# Shaping a nanobody against a dioxygenase ferredoxin

Our target is the ferredoxin subunit of a toluene 1,2-dioxygenase system from Actinomycetes, a small electron carrier. The site we are looking at combines an acidic stretch with a loop bearing tryptophan, leucine and histidine.

Here is the target: MALQIACTTDDLGPEEAKLVELVGAAGTVPVAVVRDADGEFHAISDVCSHGAVSLSDGEVEGCLVECWLHGSQFDLRTGRPLQLPAIKPVPVYPVSVEDGNVLVDVDATVAVAS

And here is our starting binder, a nanobody of 124 residues: QVQLVESGGGLVQTGDSLRLSCAASGRTFSRLNMGWFRQAPGKERELVAAIDRKGKSTYYADFAKGRFTISRDNAKNMLYLRMSSLKPEDTAVYYCAAREAFGGVEIEDLYQYWGQGTQVTVSS

Predicted complex (target, then binder):
């Protein structure tokens, strides 16, 4: 659908994350907005693939986020888990930065090449 | 390394409340995600409750929801479990456990540091 303002670029330093609830076609979408170690912004589903916990409360190192409860680590660019068998990826949403705002489209997902 | 010592267990009656404590020493406590586990005789060890390193987020097993509260005091290096409305089914050894972020790579050994356990016995 359309890009929404999720936060400002000043809301997050490197390796920081925050929860933002955005509105998609099917209702409210909890999004973890994450700034990686290089300063780039990413948006992923805030729900760990095991469920029950918020990925925005986890630790960020480089371009990875770790679930604080399960220890699952996810690549911020692809949503794919690192070193955890049988765990499904988390959705990754398109992000752009405009006029100091971080914009996210929760009705699209980032396609990744295998 | 981190050393964890539980206290506060004991024999109580159905319906009682009990607070378990876990004193941590060694590495920086505020870098540790923590949890309480329990194990009854002949059963597998199970997660009771967990709390993130900052004390911002918590998780509870279904049997614990509404009856147990996990909390932490990072200034005192203490983890707590307040248990209320105790039932005979809660009888178990209760363990304090801790893990560092990005520190564990083995799925089976997610929590790296464990206490020796404290017995909680709930009589009818």
């Amino acid at each position: 659908m359309a890009l929404q303002i999720a936060c400002t670029t000043d809301d997050l330093g490197p390796e920081e994350a925050k929860l933002v609830e955005l509105v998609g076609a099917a209702g409210t979408v909890p999004v973890a907005v994450v700034r990686d170690a290089d300063g780039e912004f990413h948006a992923i589903s805030d729900v760990c693939s095991h469920g029950a916990v918020s990925l925005s409360d986890g630790e960020v190192e480089g371009c990875l986020v770790e679930c604080w409860l399960h220890g699952s680590q996810f690549d911020l660019r692809t949503g794919r888990p690192l070193q955890l068998p049988a765990i499904k990826p988390v959705p990754v949403y398109p992000v752009s930065v405009e006029d100091g705002n971080v914009l996210v489209d929760v009705d699209a997902t980032v396609a990744v090449a295998s | 390394q981190v050393q964890l010592v539980e206290s506060g267990g004991g024999l109580v009656q159905t319906g009682d409340s009990l607070r378990l404590s876990c004193a941590a020493s060694g590495r920086t406590f505020s870098r540790l995600n923590m949890g309480w586990f329990r194990q009854a005789p002949g059963k597998e060890r199970e997660l009771v409750a967990a709390i993130d390193r900052k004390g911002k987020s918590t998780y509870y097993a279904d049997f614990a929801k509404g009856r147990f509260t996990i909390s932490r005091d990072n200034a005192k290096n203490m983890l707590y479990l307040r248990m209320s409305s105790l039932k005979p089914e809660d009888t178990a050894v209760y363990y304090c456990a801790a893990r560092e972020a990005f520190g564990g790579v083995e799925i089976e050994d997610l929590y790296q540091y464990w206490g020796q356990g404290t017995q909680v016995t709930v009589s009818s």

Numbering runs sequentially along each chain, without an antibody scheme. The structures and the effect of every change are inferred from computational predictions, not measured.

At the start, the binder's CDR2 loop sets Ala50, Asp52 and Ser57 against target Trp68, and Tyr59 against target Ala52 and Leu69. Binder Arg53 and Arg99 form salt bridges with target Glu59 and Glu66, respectively. From CDR3, Phe102 lies across the target's strands, and Leu110 meets target His70. Each mutant is built on the best design so far, which we call the parent sequence.

## Lys56Leu + Tyr59Gln

The Lys56Leu + Tyr59Gln mutant is predicted to bind the target far worse. It has no reliable pose, so we reason from the old contacts. Binder Lys56 has no steady partner, while Tyr59 covers target Ala52 and Leu69. Glutamine may be a poor substitute on that nonpolar patch, though we cannot separate the two changes.

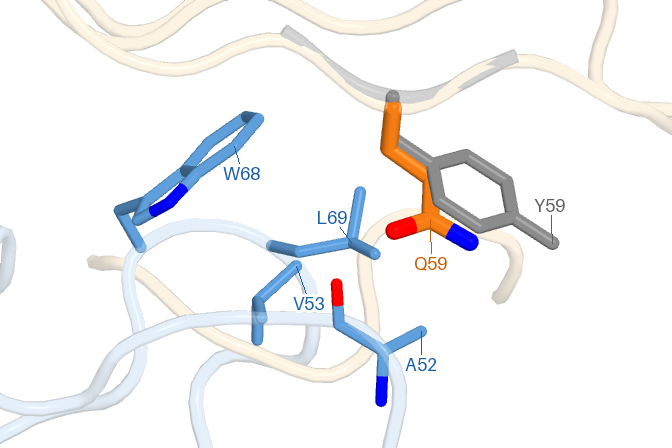
Tyr59Gln is overlaid on the parent pose, with the old side chain gray, the new one orange, and target Ala52, Val53, Trp68 and Leu69 blue. Each close-up shows one of several predicted models, with close polar atoms joined by dashes; the text counts only contacts that most of the models share.

## Asn33Leu + Asp52Asn

Asn33Leu + Asp52Asn appears to impair predicted binding severely. In the parent sequence, Asn33 in CDR1 grazes target Trp68 and Asp52 rests against it. Both changes alter that ring's surroundings, but without a credible complex we cannot tell which does the damage.

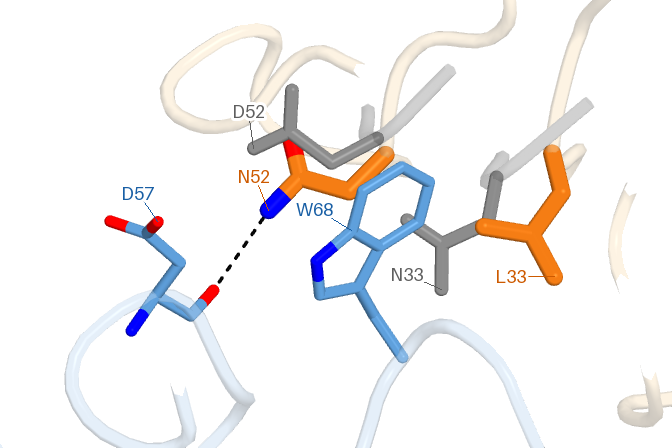
Asn33Leu + Asp52Asn is shown beside target Asp57 and Trp68.

## Ala50Thr + Asp52Phe + Arg99His

Once Ala50Thr + Asp52Phe + Arg99His is introduced, we expect a much weaker binder, and no convincing pose emerges. Larger side chains at binder positions 50 and 52 may crowd target Trp68. Histidine, shorter than arginine and mostly neutral, is also unlikely to keep the salt bridge to target Glu66.

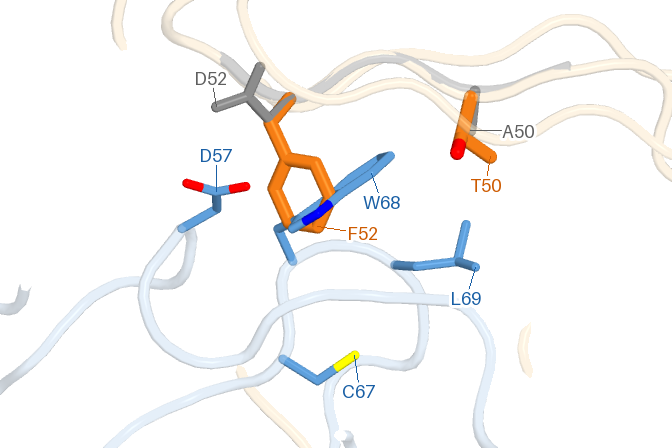
Ala50Thr + Asp52Phe is overlaid on the parent pose near target Asp57, Trp68 and Leu69.

## Ser57Gly + Gly103Thr + Gly104Asn

The Ser57Gly + Gly103Thr + Gly104Asn mutant is predicted to bind better, and it becomes the parent sequence. Binder position 57 gives up its hydrogen bond to target Asp57 and now only brushes that residue and Trp68. Meanwhile, binder Thr103 gains a light touch on target Glu66, as does Asn104 on target Gln73 and Gln83.

These contacts hardly explain the gain, though replacing two glycines may steady CDR3. Notice also that binder Asp52 now sits near target Asp57, a like charge.

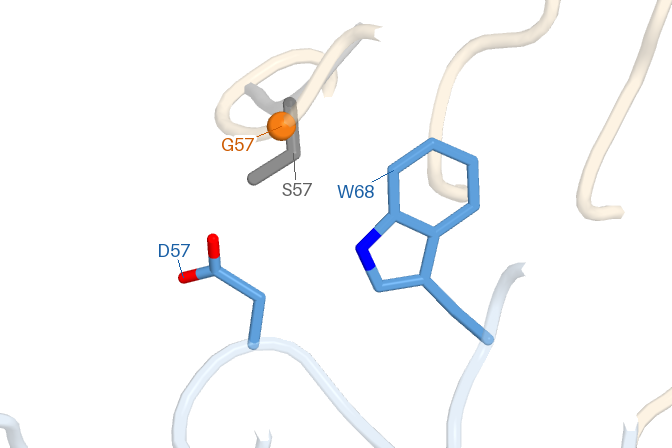
Ser57Gly is shown with target Asp57 and Trp68.

## Asp52Val + Arg53Ser + Thr58Phe

Asp52Val + Arg53Ser + Thr58Phe appears to weaken modelled binding sharply, leaving no dependable pose. Valine removes the like charge, but serine cannot replace the salt bridge from binder Arg53 to target Glu59. Phenylalanine also adds bulk where threonine only skims target Trp68. Any of the three could contribute.

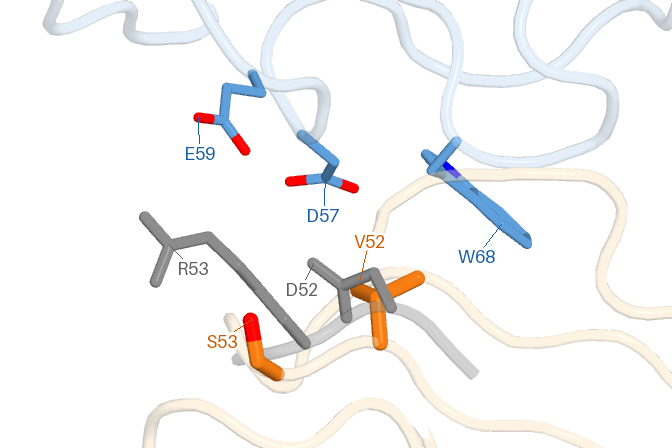
Asp52Val + Arg53Ser is drawn with target Asp57, Glu59 and Trp68.

## Arg53Leu + Gly57Lys + Asn104Thr

With Arg53Leu + Gly57Lys + Asn104Thr, the binder is predicted to become weaker. Its Leu53 still lies against target Glu59 but loses the salt bridge, and Thr104 no longer reaches target Gln73. New salt bridges join binder Lys57 to target Asp57 and binder Arg31 to target Glu61. So extra charge pairs do not guarantee a gain, even on an acidic site.

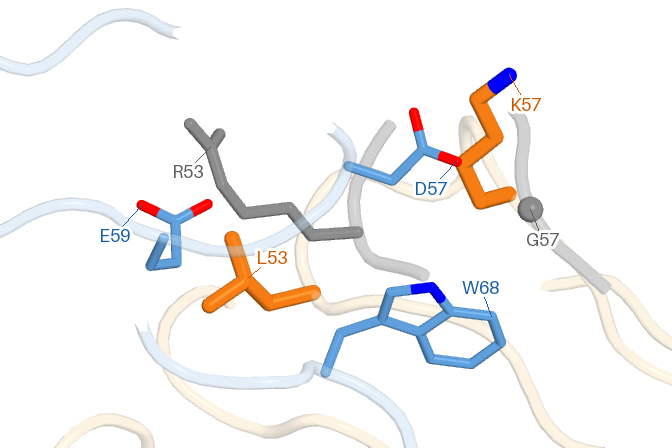
Arg53Leu + Gly57Lys is shown near target Asp57, Glu59 and Trp68.

## Ala50Ile + Arg99His

The Ala50Ile + Arg99His mutant is expected to bind far worse, and it cannot be placed with confidence. Again we enlarge the alanine against target Trp68 while removing the arginine paired with target Glu66. Crowding and lost charge are both plausible causes.

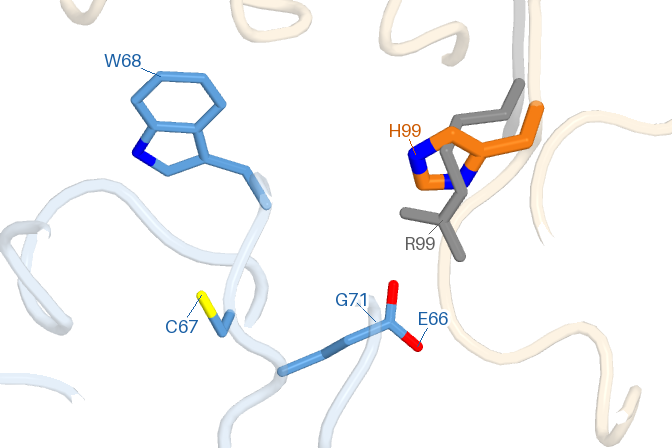
Arg99His is seen with target Glu66, Cys67, Trp68 and Gly71.

## Asp52Asn + Lys56Ser

Asp52Asn + Lys56Ser appears to improve predicted binding, so both changes enter the parent sequence. Binder Asn52 stays against target Trp68, sheds the negative charge, and hydrogen bonds to the backbone of target Asp57. Binder Ser56 also hydrogen bonds to that aspartate, which lysine only grazes. Short, neutral donors seem to suit this spot.

Remember that Asp52Asn fares badly alongside Asn33Leu. Suspicion now falls on the leucine, although the backgrounds differ.

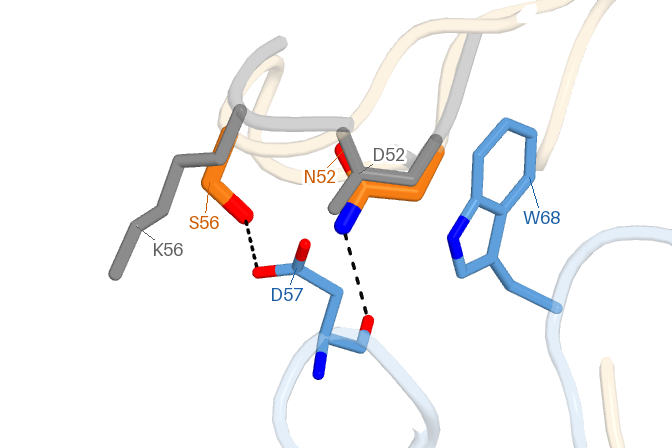
Asp52Asn + Lys56Ser is drawn beside target Asp57 and Trp68.

## Ile51Val + Ser56Ile + Tyr59His

Once Ile51Val + Ser56Ile + Tyr59His goes in, computed binding becomes much weaker and the pose uncertain. Isoleucine cannot make serine's side-chain hydrogen bond to target Asp57, and histidine may cover target Leu69 less well than tyrosine. Binder Ile51 has little contact with target Trp68, but trimming it could affect the loop's support.

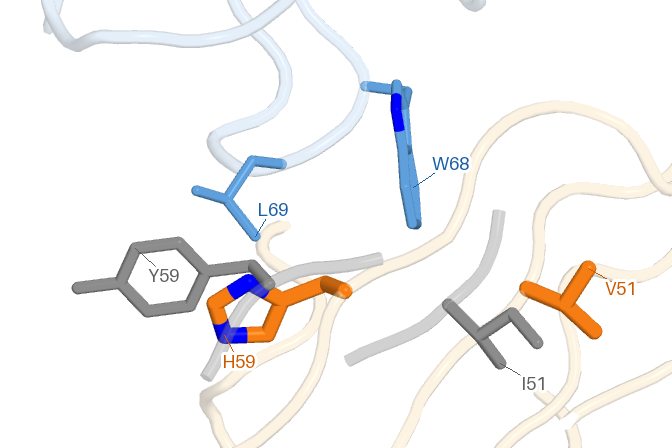
Ile51Val + Tyr59His is shown with target Trp68 and Leu69.

## Asn33Tyr + Leu110Glu + Gln112Ile

The Asn33Tyr + Leu110Glu + Gln112Ile mutant is predicted to bind much worse, and we have no trustworthy complex to inspect. Tyrosine may be too large beside target Trp68. Glutamate replaces the leucine on target His70 and brings negative charge toward an acidic partner. Binder Gln112 has no steady contact to lose.

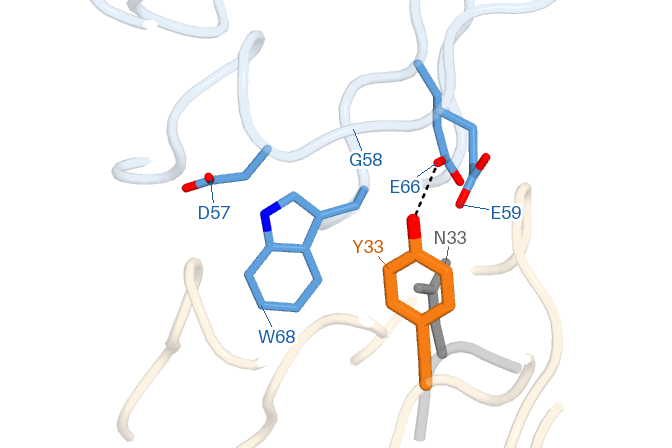
Asn33Tyr is seen among target Asp57, Glu59, Glu66 and Trp68.

## Arg53Tyr + Tyr59Ala + Phe102Leu

Arg53Tyr + Tyr59Ala + Phe102Leu appears to impair modelled binding greatly. Binder Leu102 keeps the backbone hydrogen bond to target Glu66 but loses the ring's packing against target Val60, Leu64, Val65 and Gln73. Binder Tyr53 cannot form the salt bridge to target Glu59, though binder Arg31 picks one up. Binder Ala59 still meets target Leu69, with a far smaller side chain. Lost packing plausibly accounts for part of the drop.

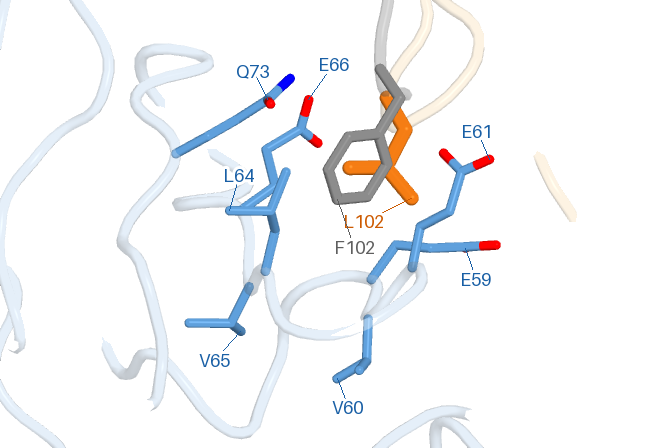
Phe102Leu is drawn with target Val60, Leu64, Val65, Glu66 and Gln73.

## Gly57Ile + Arg99Tyr

After Gly57Ile + Arg99Tyr, we expect a weaker binder. Its Tyr99 trades the salt bridge with target Glu66 for a hydrogen bond to the backbone of target Trp68. Binder Ile57 adds packing against target Asp57 and Trp68, but binder Asn52 and Ser56 lose their hydrogen bonds. Packing grows elsewhere too, yet apparently cannot repay those polar losses.

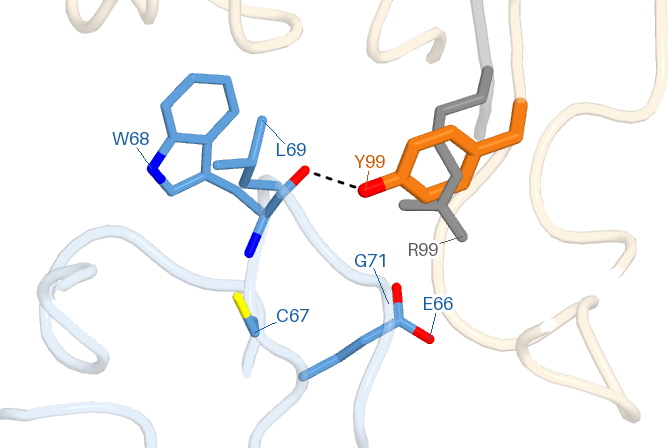
Arg99Tyr is shown near target Glu66, Trp68 and Leu69.

## Asn33His + Val105Ala

The Asn33His + Val105Ala mutant is expected to bind about as well as the parent sequence, which we keep. Binder His33 settles against target Glu59 and Trp68, and Ala105 brushes target Gln83 and Leu84. Binder Arg99 adds a hydrogen bond to the backbone of target Trp68. The interface looks fuller, and the contacts do not explain why no gain follows.

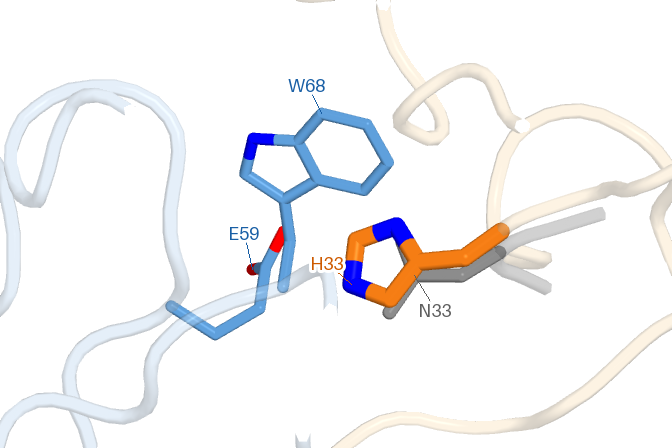
Asn33His is drawn beside target Glu59 and Trp68.

## Arg53Ser + Phe102Leu

Arg53Ser + Phe102Leu appears to reduce predicted binding. Binder Ser53 offers target Glu59 a hydrogen bond in place of a salt bridge, and Leu102 again covers less of the strands. The loss is milder than with Arg53Tyr + Tyr59Ala + Phe102Leu, which suggests that keeping binder Tyr59, having serine instead of tyrosine at position 53, or both, limits the harm.

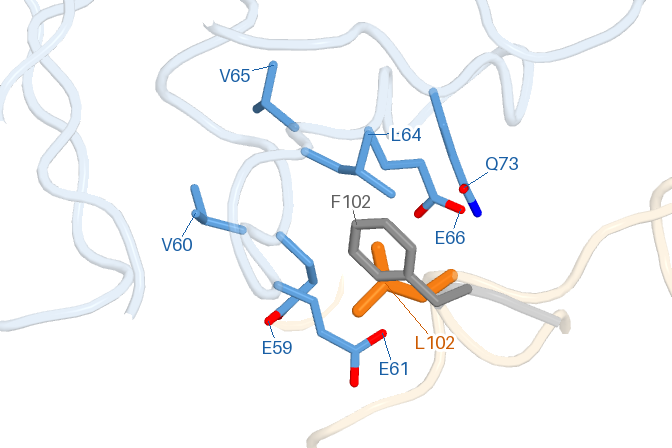
Phe102Leu is seen with target Glu59, Val60, Glu61, Leu64 and Glu66.

## Asn33His + Val105Ala + Glu106Gly

Once Asn33His + Val105Ala + Glu106Gly is introduced, the binder is predicted to become tighter, and we carry all three changes forward. Binder His33 and Arg99 repeat the contacts they gain with Asn33His + Val105Ala. Binder Asn104 now hydrogen bonds to target Gln73, while Phe102 slips off target Val65.

Only Glu106Gly separates this mutant from that neutral pair, so it makes the difference in this background. Yet neither glutamate nor glycine contacts the target steadily. Perhaps losing a negative charge eases repulsion, or glycine lets CDR3 settle differently.

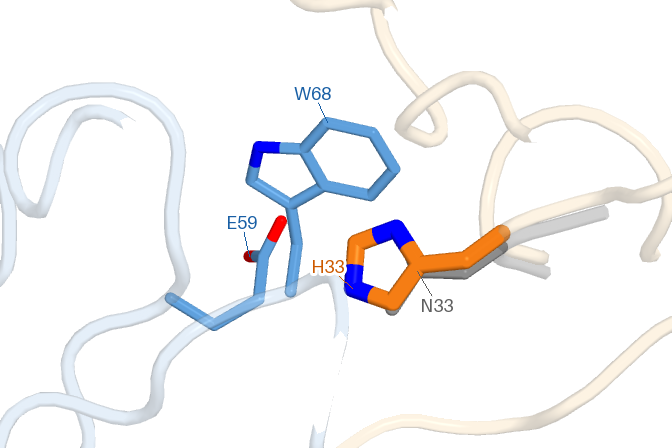
Asn33His is shown with target Glu59 and Trp68.

## Asn52Lys + Ala101His + Phe102His

The Asn52Lys + Ala101His + Phe102His mutant is predicted to bind far worse, with no clear placement on the target. Lysine may be too long to copy asparagine's bond to the backbone of target Asp57. One histidine adds bulk against target Glu59, and the other puts a smaller, more polar ring where phenylalanine covers target Val60 and Leu64.

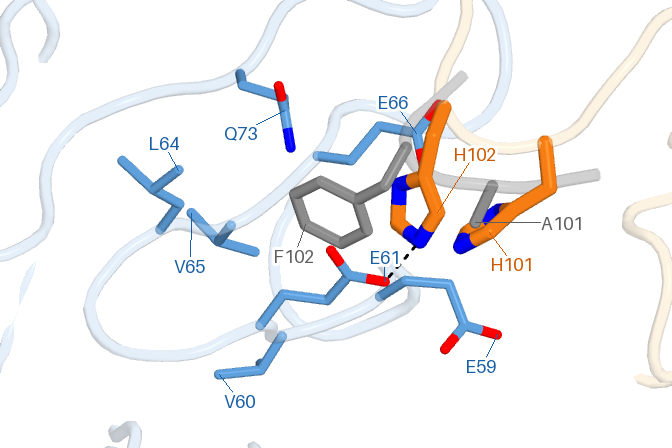
Ala101His + Phe102His is drawn with target Glu59, Val60, Leu64 and Glu66.

## Thr103Ala + Leu110Trp

Thr103Ala + Leu110Trp appears to impair computed binding. Binder Trp110 rests on target His70 as leucine does, gaining no new partner, and Ala103 touches the target only lightly. Meanwhile, binder Arg99 and Asn104 lose their hydrogen bonds to target Trp68 and Gln73. Either change might be nudging CDR3 out of position.

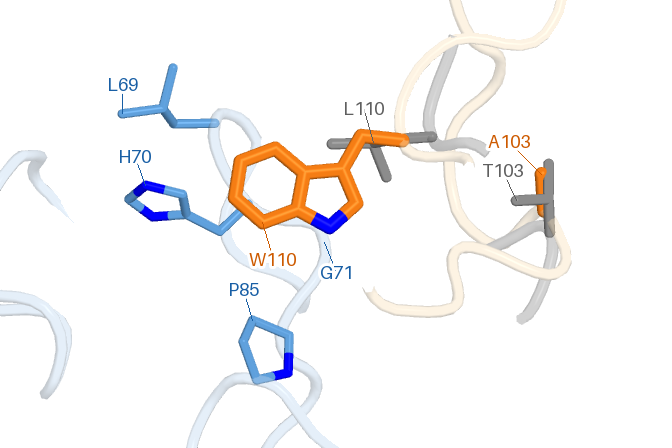
Thr103Ala + Leu110Trp is shown with target Leu69, His70, Gly71 and Pro85.

## What this target wants

Our best design carries Asn33His + Asp52Asn + Lys56Ser + Ser57Gly + Gly103Thr + Gly104Asn + Val105Ala + Glu106Gly. It is predicted to bind far better than the start, with moderate confidence in the modelled interface.

Here is its sequence: QVQLVESGGGLVQTGDSLRLSCAASGRTFSRLHMGWFRQAPGKERELVAAINRKGSGTYYADFAKGRFTISRDNAKNMLYLRMSSLKPEDTAVYYCAAREAFTNAGIEDLYQYWGQGTQVTVSS

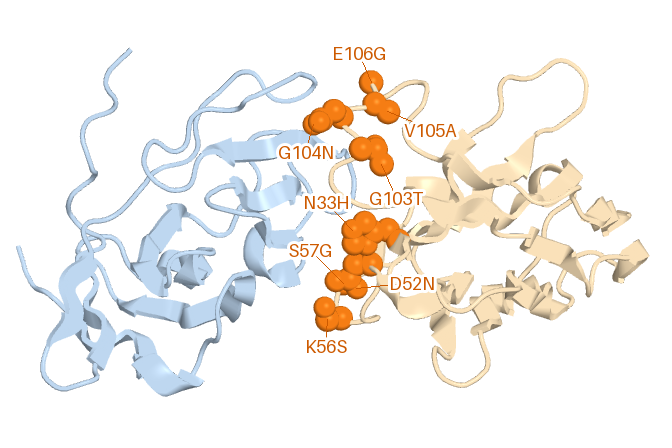
The final complex shows the target in pale blue, the binder in pale orange, and side chains that differ from the start as orange spheres.

Along the target's strands, the predictions favor a broad nonpolar ring, binder Phe102, with arginines at binder positions 53 and 99 to pair with target Glu59 and Glu66. Around target Trp68, they favor a small binder Ala50 and accommodate His33. For target Asp57, they prefer short, neutral hydrogen bond donors, binder Asn52 and Ser56, with Gly57 alongside. Binder Tyr59 covers target Ala52 and Leu69, Leu110 meets target His70, and Asn104 bonds to target Gln73. Just outside the contacts, glycine is favored over glutamate at binder position 106.

The predictions argue against giving up either arginine, shrinking the binder's aromatic contacts, adding bulk at its positions 50, 57 or 110, and bringing acidic side chains toward this site. Because the changes come in groups, most of these preferences remain inferences about the individual positions.